# Reading a minibinder interface, one variant at a time

The target was a bacterial DUF4177 domain-containing protein. Its binding site spanned a helix, a strand and the adjoining loops. The binder, an 81-residue miniprotein, faced it mainly with β-strands.

Target sequence: MSAEETEYRVVETSSVTEEELTRLLNEYAGRGGWTFDGFHFAMREGSHRPSMAFALFHRKLKSEEGGEMC

Starting binder: HESERFKVYLAFQDLPDTDDFIPLVVIYNENTGQAKVQFDAYVSEDGVVKSLAQEKKTIEPTEESIKKVLDDFYEEYIKNQ

Predicted complex (target, then binder):
Amino acid sequence: MSAEETEYRVVETSSVTEEELTRLLNEYAGRGGWTFDGFHFAMREGSHRPSMAFALFHRKLKSEEGGEMC
Amino acid sequence: HESERFKVYLAFQDLPDTDDFIPLVVIYNENTGQAKVQFDAYVSEDGVVKSLAQEKKTIEPTEESIKKVLDDFYEEYIKNQ
Repeated sequence: MSAEETEYRVVETSSVTEEELTRLLNEYAGRGGWTFDGFHFAMREGSHRPSMAFALFHRKLKSEEGGEMC
Repeated sequence: HESERFKVYLAFQDLPDTDDFIPLVVIYNENTGQAKVQFDAYVSEDGVVKSLAQEKKTIEPTEESIKKVLDDFYEEYIKNQ
């Protein structure tokens, strides 16, 4: 059974720019144990660029063994 | 503020004759000196082109190296579409 205590977080922004995404990432990643998983972009009809970006994070709620494997 | 600092670079390439685009994201970790490249292809709806597998690439922590990675992706992938 999924006994893992993993919390997910989605942070959205309507400013899809390098500076905004950089600031957003630095605000959340590494703080409180949040690990950055990637960005997703949402495009509205008729747009040449995304109207929103979603930053995805996850973290473990307990200090399990840090099985860091590459 | 202390342990991790990141820098994000974006490149968007419009696909010809469509409203589709390809977001290329480079996430640089200033603390470790490693960069991760995330690449996705977007399709409006008809479901023509879907997301490709993400690629991870370790590059030098310099603006030039990041631009080179973006240029290489731009040339190889987008032009071969």

All structures and binding outcomes were computed, and none was measured. Every mutation was made in the binder, and each variant was compared with its parent, the best design up to that point.

## 1. Phe6→Arg + Phe12→Met

Phe6 lay against target Leu25 and Ala29, and Phe12 against target Pro50. Predicted binding dropped sharply, and the parent stayed. The variant could not be placed reliably on the target. A charge on the helix's nonpolar patch may have been costly, but the two mutations could not be separated.

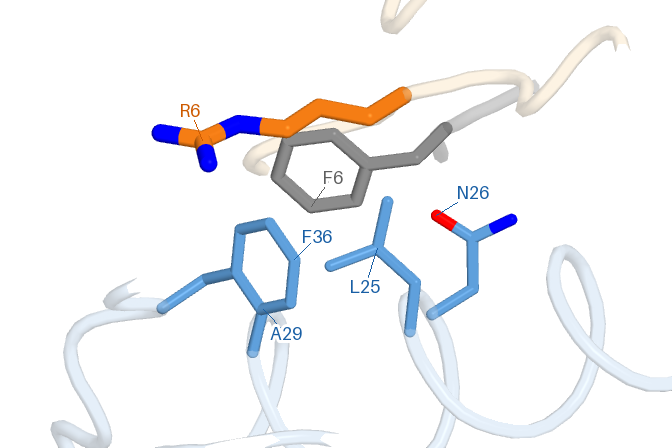
Phe6→Arg near target Leu25, Asn26, Ala29 and Phe36, with the old side chain gray, the new one orange and target residues blue. Only one of the repeated predictions is pictured each time, with dashes for its possible hydrogen bonds; some don't hold up in repeat predictions, and the text doesn't count them.

## 2. Pro23→Ala

Pro23, in the second strand, rested on target Phe41. Predicted affinity went up, and this variant became the parent. Ala23 made no lasting contact; binder Val49 gained target Met43, while binder Tyr42 lost a hydrogen bond to target Phe41's backbone. Proline suits strands poorly, so removing it may have relieved strain.

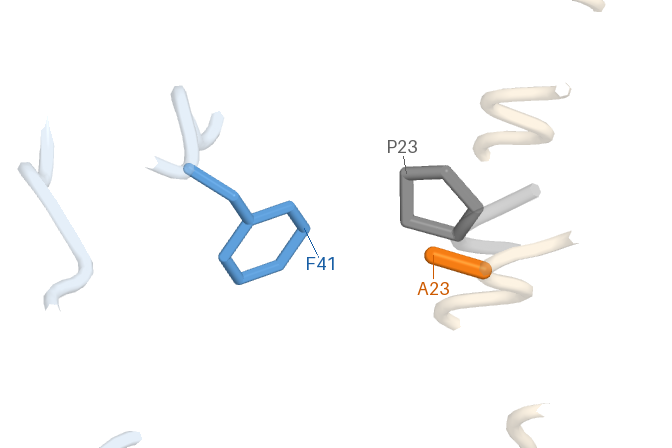
Pro23→Ala beside target Phe41.

## 3. Tyr9→Lys + Ala23→Ile

Tyr9 only grazed target Glu18, and Ala23 had no stable partner. Modelled recognition was far better, and both mutations were carried forward. Lys9 formed a salt bridge with Glu18, and Ile23 packed against target Phe41 and Pro50. Binder Gly47 also gained a backbone-to-backbone hydrogen bond with target Gly46. Charge pairing and a strand-friendly hydrophobic side chain could both have helped.

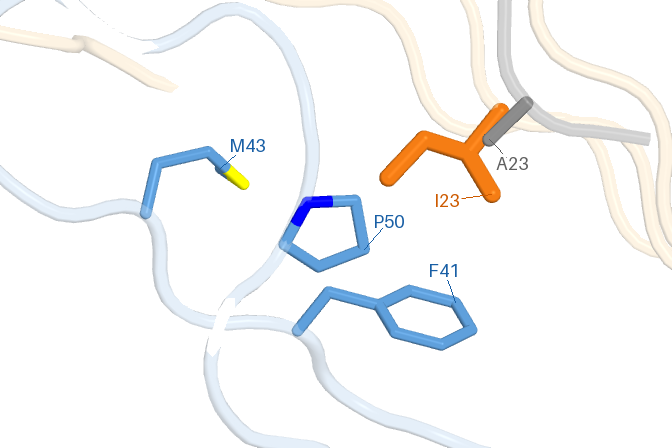
Ala23→Ile near target Phe41, Met43 and Pro50.

## 4. Phe6→Leu + Leu10→Tyr

Phe6 covered target Leu25, Asn26 and Ala29, while Leu10 nestled among target Val16, Thr17, Glu18 and Leu21. The variant was predicted to bind much less strongly and was dropped. Leu6 packed only against Leu25. Tyr10 kept its neighbors and added a hydrogen bond to Val16's backbone. Lost helix coverage or crowding by tyrosine could have been responsible.

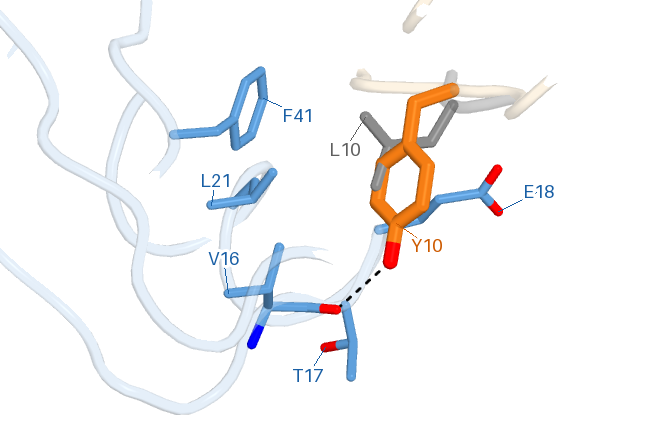
Leu10→Tyr among target Val16, Thr17, Glu18, Leu21 and Phe41.

## 5. Phe12→Tyr + Leu70→Met

Phe12 touched target Pro50, while helical Leu70 had no lasting target contact. Computed affinity was roughly maintained, so the parent stayed. Tyr12 lay against target Arg49 and Pro50, and Met70 remained uninvolved. Keeping the aromatic ring probably preserved the fit.

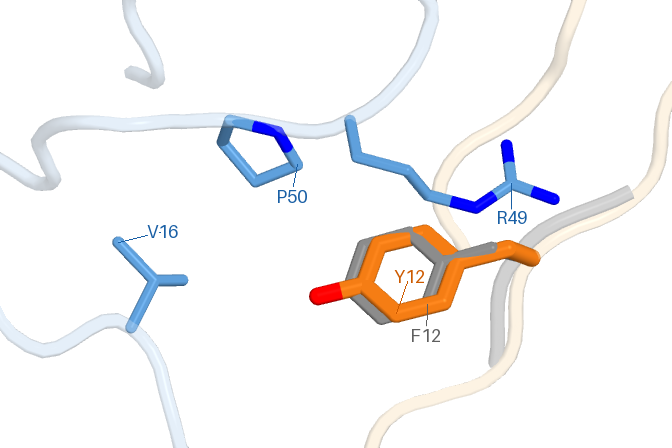
Phe12→Tyr near target Val16, Arg49 and Pro50.

## 6. Ile27→Leu + Gln54→Gly

Ile27 packed against target Phe36 and Phe39, and Gln54 brushed target Phe39 and His40. The pair was predicted to weaken binding greatly and was discarded. The binder shifted: Leu27 merely skimmed target Leu25, Gly54 had no stable partner, and binder Gln38 lost target Phe39. Leucine's different branching may have spoiled the fit, or glycine may have loosened the fourth strand.

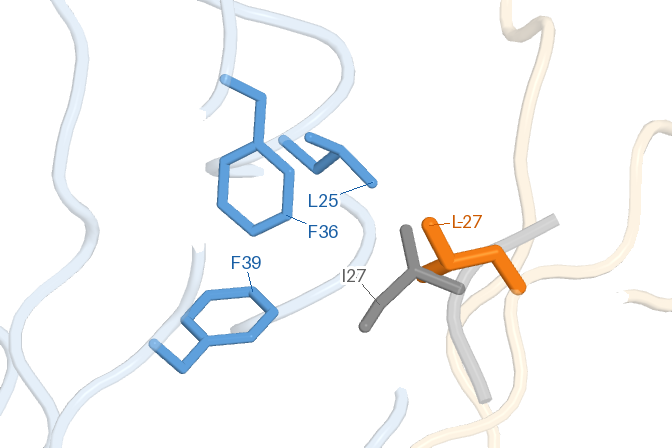
Ile27→Leu near target Leu25, Phe36 and Phe39.

## 7. Arg5→Ile + Gly47→Thr

Arg5 hydrogen-bonded to target Asn26 through its backbone and to target Ala29's backbone through its side chain. Gly47 shared a backbone hydrogen bond with target Gly46. Modelled binding fell, and the parent stayed. Ile5 scarcely reached Asn26, and Thr47 rested on target Glu45 instead. Both loop positions lost their hydrogen bonds, which likely explained the decline.

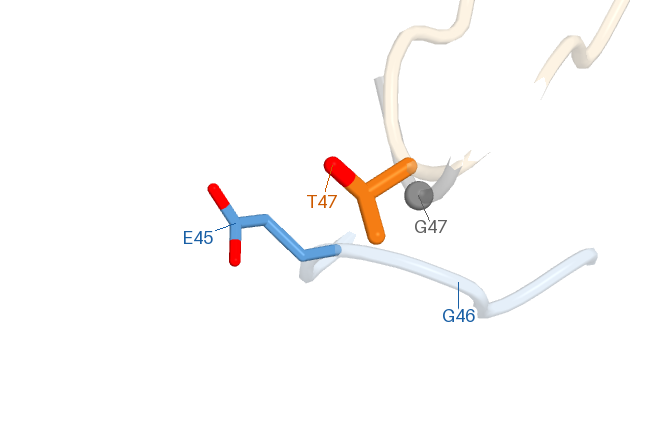
Gly47→Thr beside target Glu45 and Gly46.

## 8. Lys56→Gln + Ile59→Val

Lys56 hydrogen-bonded to the backbone of target Asp37, and Ile59 had no stable target contact. Predicted affinity rose, making this the new parent. Gln56 only grazed Asp37 and Val59 remained uninvolved, but binder Gln54 gained a hydrogen bond to target His40. The benefit may have been indirect, since the mutated residues' own contacts did not explain it.

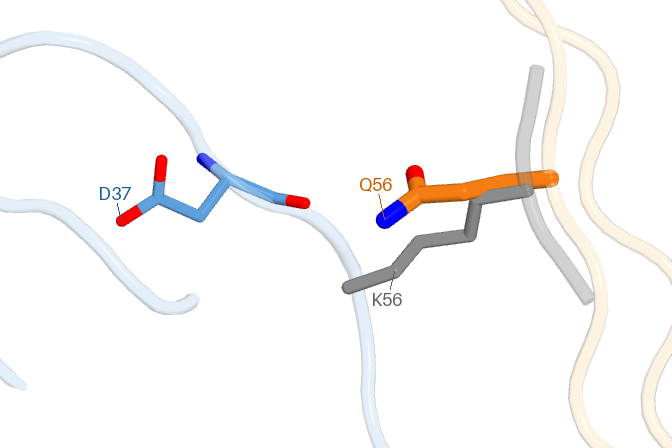
Lys56→Gln beside target Asp37.

## 9. Gln54→Arg

Gln54 now hydrogen-bonded to target His40. Modelled recognition was essentially intact, and the parent stayed. Arg54 kept that bond, packed against His40 and added a hydrogen bond to target Phe39's backbone. Either long polar side chain seemed adequate, and the extra contacts brought no clear gain.

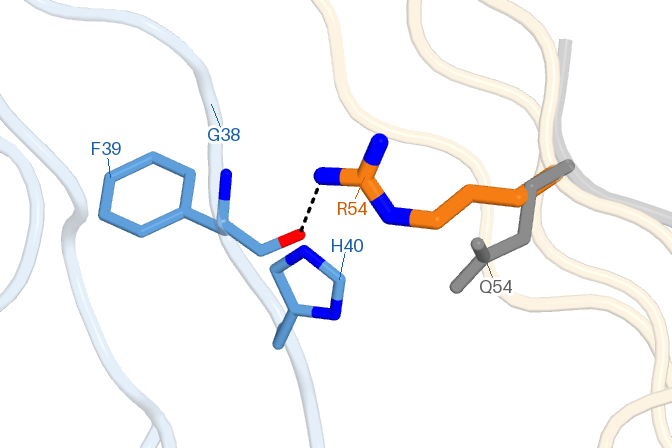
Gln54→Arg near target Gly38, Phe39 and His40.

## 10. Val49→Glu

Val49 leaned on target Met43. The variant was predicted to bind less strongly and was set aside. Glu49 still touched Met43, so chemistry was the likelier problem: a carboxylate is a poor partner for methionine, and target Glu45 was nearby.

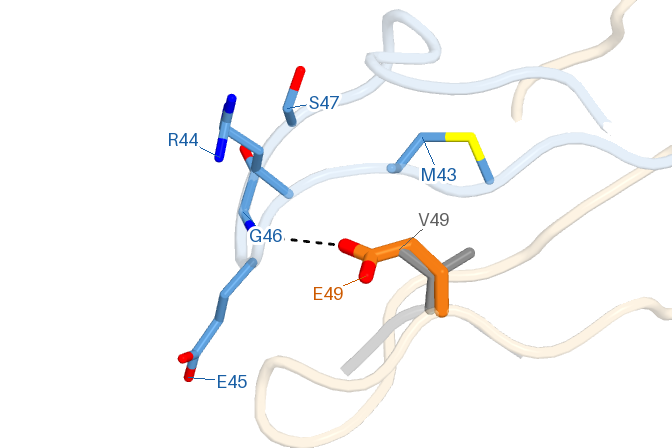
Val49→Glu beside the target segment from Met43 to Ser47.

## 11. Phe6→Ser + Gln38→Glu

Phe6 covered the target helix around Leu25, and Gln38 packed against target Phe39 and hydrogen-bonded to its backbone. Computed affinity worsened greatly, and the parent stayed. No reliable binding arrangement emerged. Serine offers little nonpolar surface, and glutamate lacks glutamine's side-chain hydrogen-bond donor, so either could have been at fault.

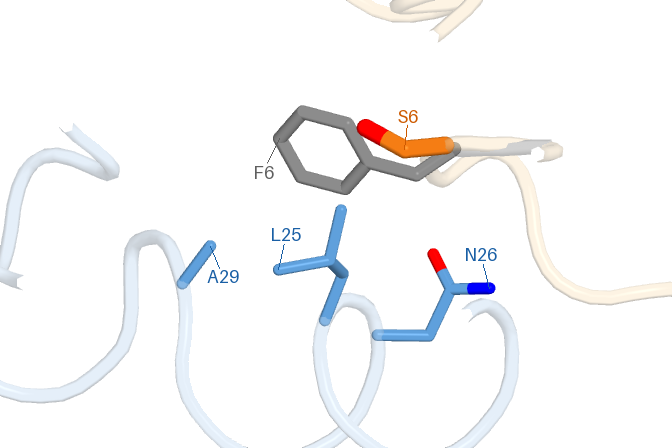
Phe6→Ser near target Leu25, Asn26 and Ala29, with the variant laid onto the parent's pose.

## 12. Val8→Asn + Tyr42→Arg

Val8 sat among target Leu21, Thr22 and Phe39, and Tyr42 lay on target Met43. The pair was predicted to weaken binding severely and was discarded. The binder moved, leaving Asn8 just brushing target Thr22 and Leu25, Arg42 on target Phe41, and binder Gln38 detached from Phe39. A polar amide probably suited Val8's largely nonpolar pocket poorly, though arginine may have contributed.

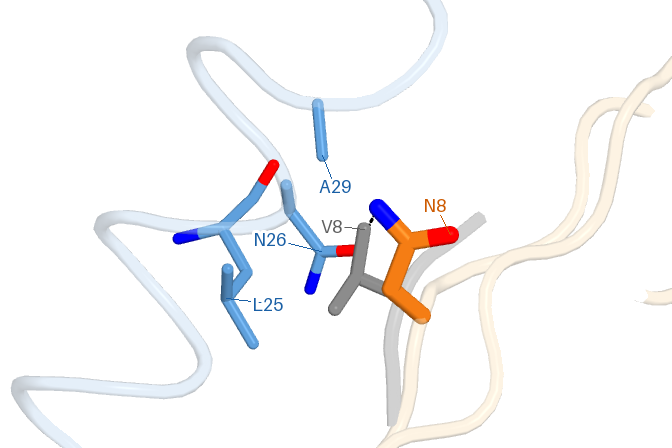
Val8→Asn near target Leu25, Asn26 and Ala29, with the parent laid onto the new pose.

## 13. Arg5→Lys + Lys9→Tyr

Arg5 hydrogen-bonded to target Asn26 and Ala29, while Lys9 only grazed target Glu18 in this parent. Modelled binding dropped, and the parent stayed. Lys5 lost both bonds, and Tyr9 likewise just brushed Glu18. Positive charge alone apparently could not replace arginine's reach and bonding geometry, although removing Lys9's charge may also have mattered.

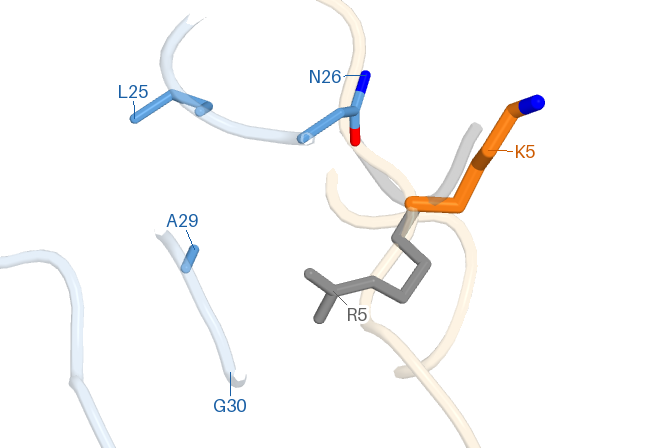
Arg5→Lys near target Leu25, Asn26, Ala29 and Gly30.

## 14. Gln38→Pro

Gln38 held target Phe39 through packing and a hydrogen bond. Predicted affinity went down, and the mutation was dropped. Pro38 made no lasting contact, and the binder slid, with its Val8 and Ile27 also losing Phe39. Proline probably both removed an anchor and distorted the third strand.

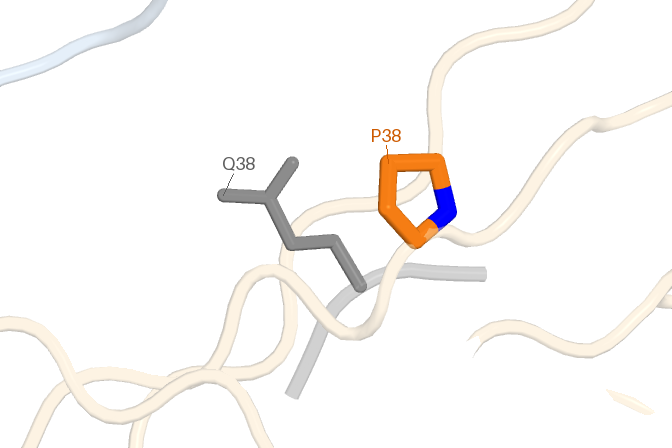
Gln38→Pro, with the parent laid onto the new pose and no target residue close enough to draw.

## 15. Phe12→Tyr

In this parent, Phe12 lay against target Arg49 and Pro50. Modelled recognition was about the same, so phenylalanine stayed. Tyr12 kept the Pro50 contact, suggesting that the ring did the work and the hydroxyl added little.

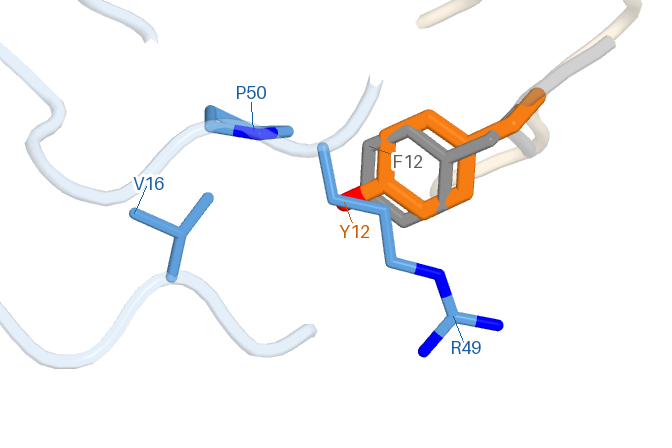
Phe12→Tyr alone, near target Val16, Arg49 and Pro50.

## 16. Val25→Gln

Val25 packed against target Phe39 and Phe41. The variant was predicted to bind less strongly and was set aside. Gln25 touched both rings, but binder Gln38 lost its packing on Phe39 and binder Gln54 its bond to target His40. The longer, polar side chain likely fitted this aromatic surface poorly and disturbed its neighbors.

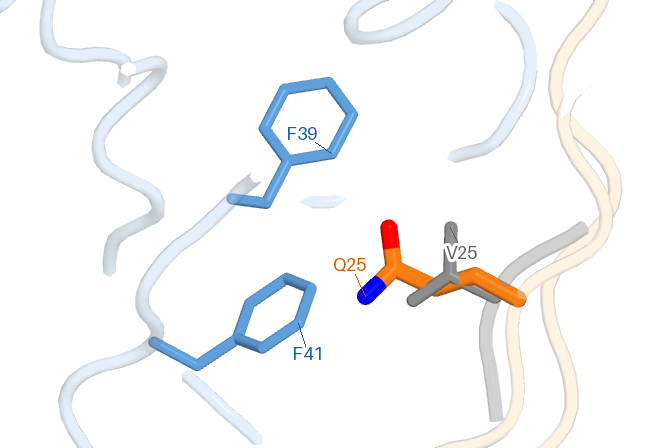
Val25→Gln against target Phe39 and Phe41.

## 17. Asp14→Asn + Ile23→Gln

Asp14 hydrogen-bonded to target His48, and Ile23 packed against target Phe41 and Pro50. Computed affinity worsened greatly, and the parent stayed. Asn14 lost the bond, while Gln23 kept both neighbors. Binder Phe12 moved from Pro50 to His48, and binder Gln54 lost its bond to target His40. Both the missing carboxylate and an amide on a nonpolar patch were plausible causes.

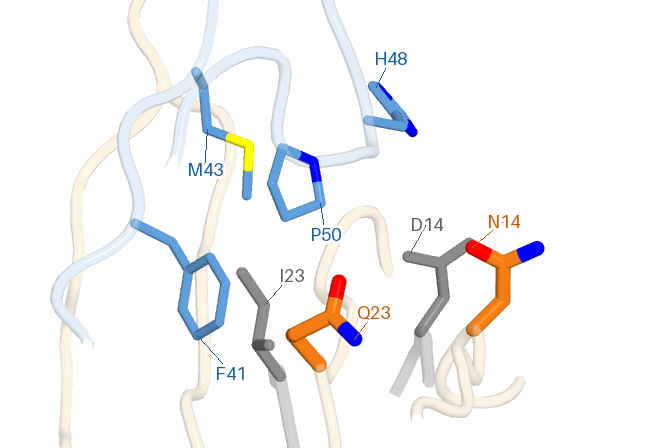
Asp14→Asn + Ile23→Gln near target Phe41, Met43, His48 and Pro50.

## The best design

Variant 8 was the best overall, carrying Tyr9→Lys + Pro23→Ile + Lys56→Gln + Ile59→Val relative to the start. It was predicted to bind far better than the starting design, with a confidently modelled interface.

Final binder: HESERFKVKLAFQDLPDTDDFIILVVIYNENTGQAKVQFDAYVSEDGVVKSLAQEQKTVEPTEESIKKVLDDFYEEYIKNQ

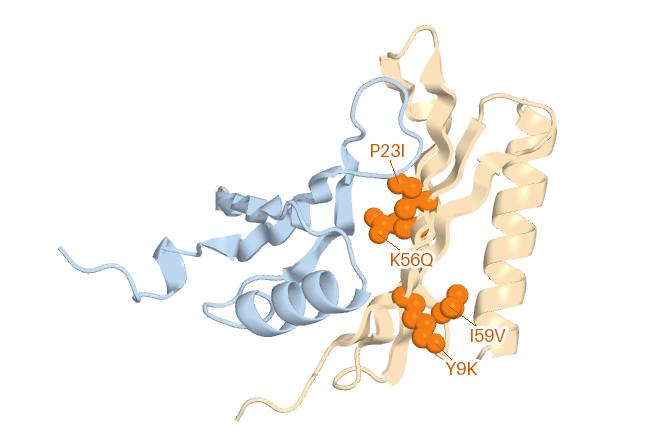
The final complex, with the target pale blue, the binder pale orange and side chains that differ from the start as orange spheres.

## What this target wants

The predictions favored a broad nonpolar face. Binder Phe6, Val8 and Leu10 covered the target helix, while Ile23, Val25 and Ile27, all β-branched and hydrophobic, met target Phe36, Phe39 and Phe41. Binder Val49 suited target Met43, and position 12 accepted phenylalanine or tyrosine against target Pro50.

Around that face, the predictions favored specific polar partners: binder Arg5 for target Asn26 and Ala29, Asp14 for target His48, Gln38 for target Phe39's backbone, and glutamine or arginine at 54 for target His40. Flexible Gly47 also seemed worth keeping.

They disfavored polar or charged side chains on the nonpolar face, smaller residues at position 6, and proline at strand positions 23 and 38. The evidence was clearest at binder positions 23, 25, 38 and 49, where single mutations changed the predicted outcome; preferences drawn from paired mutations remained tentative.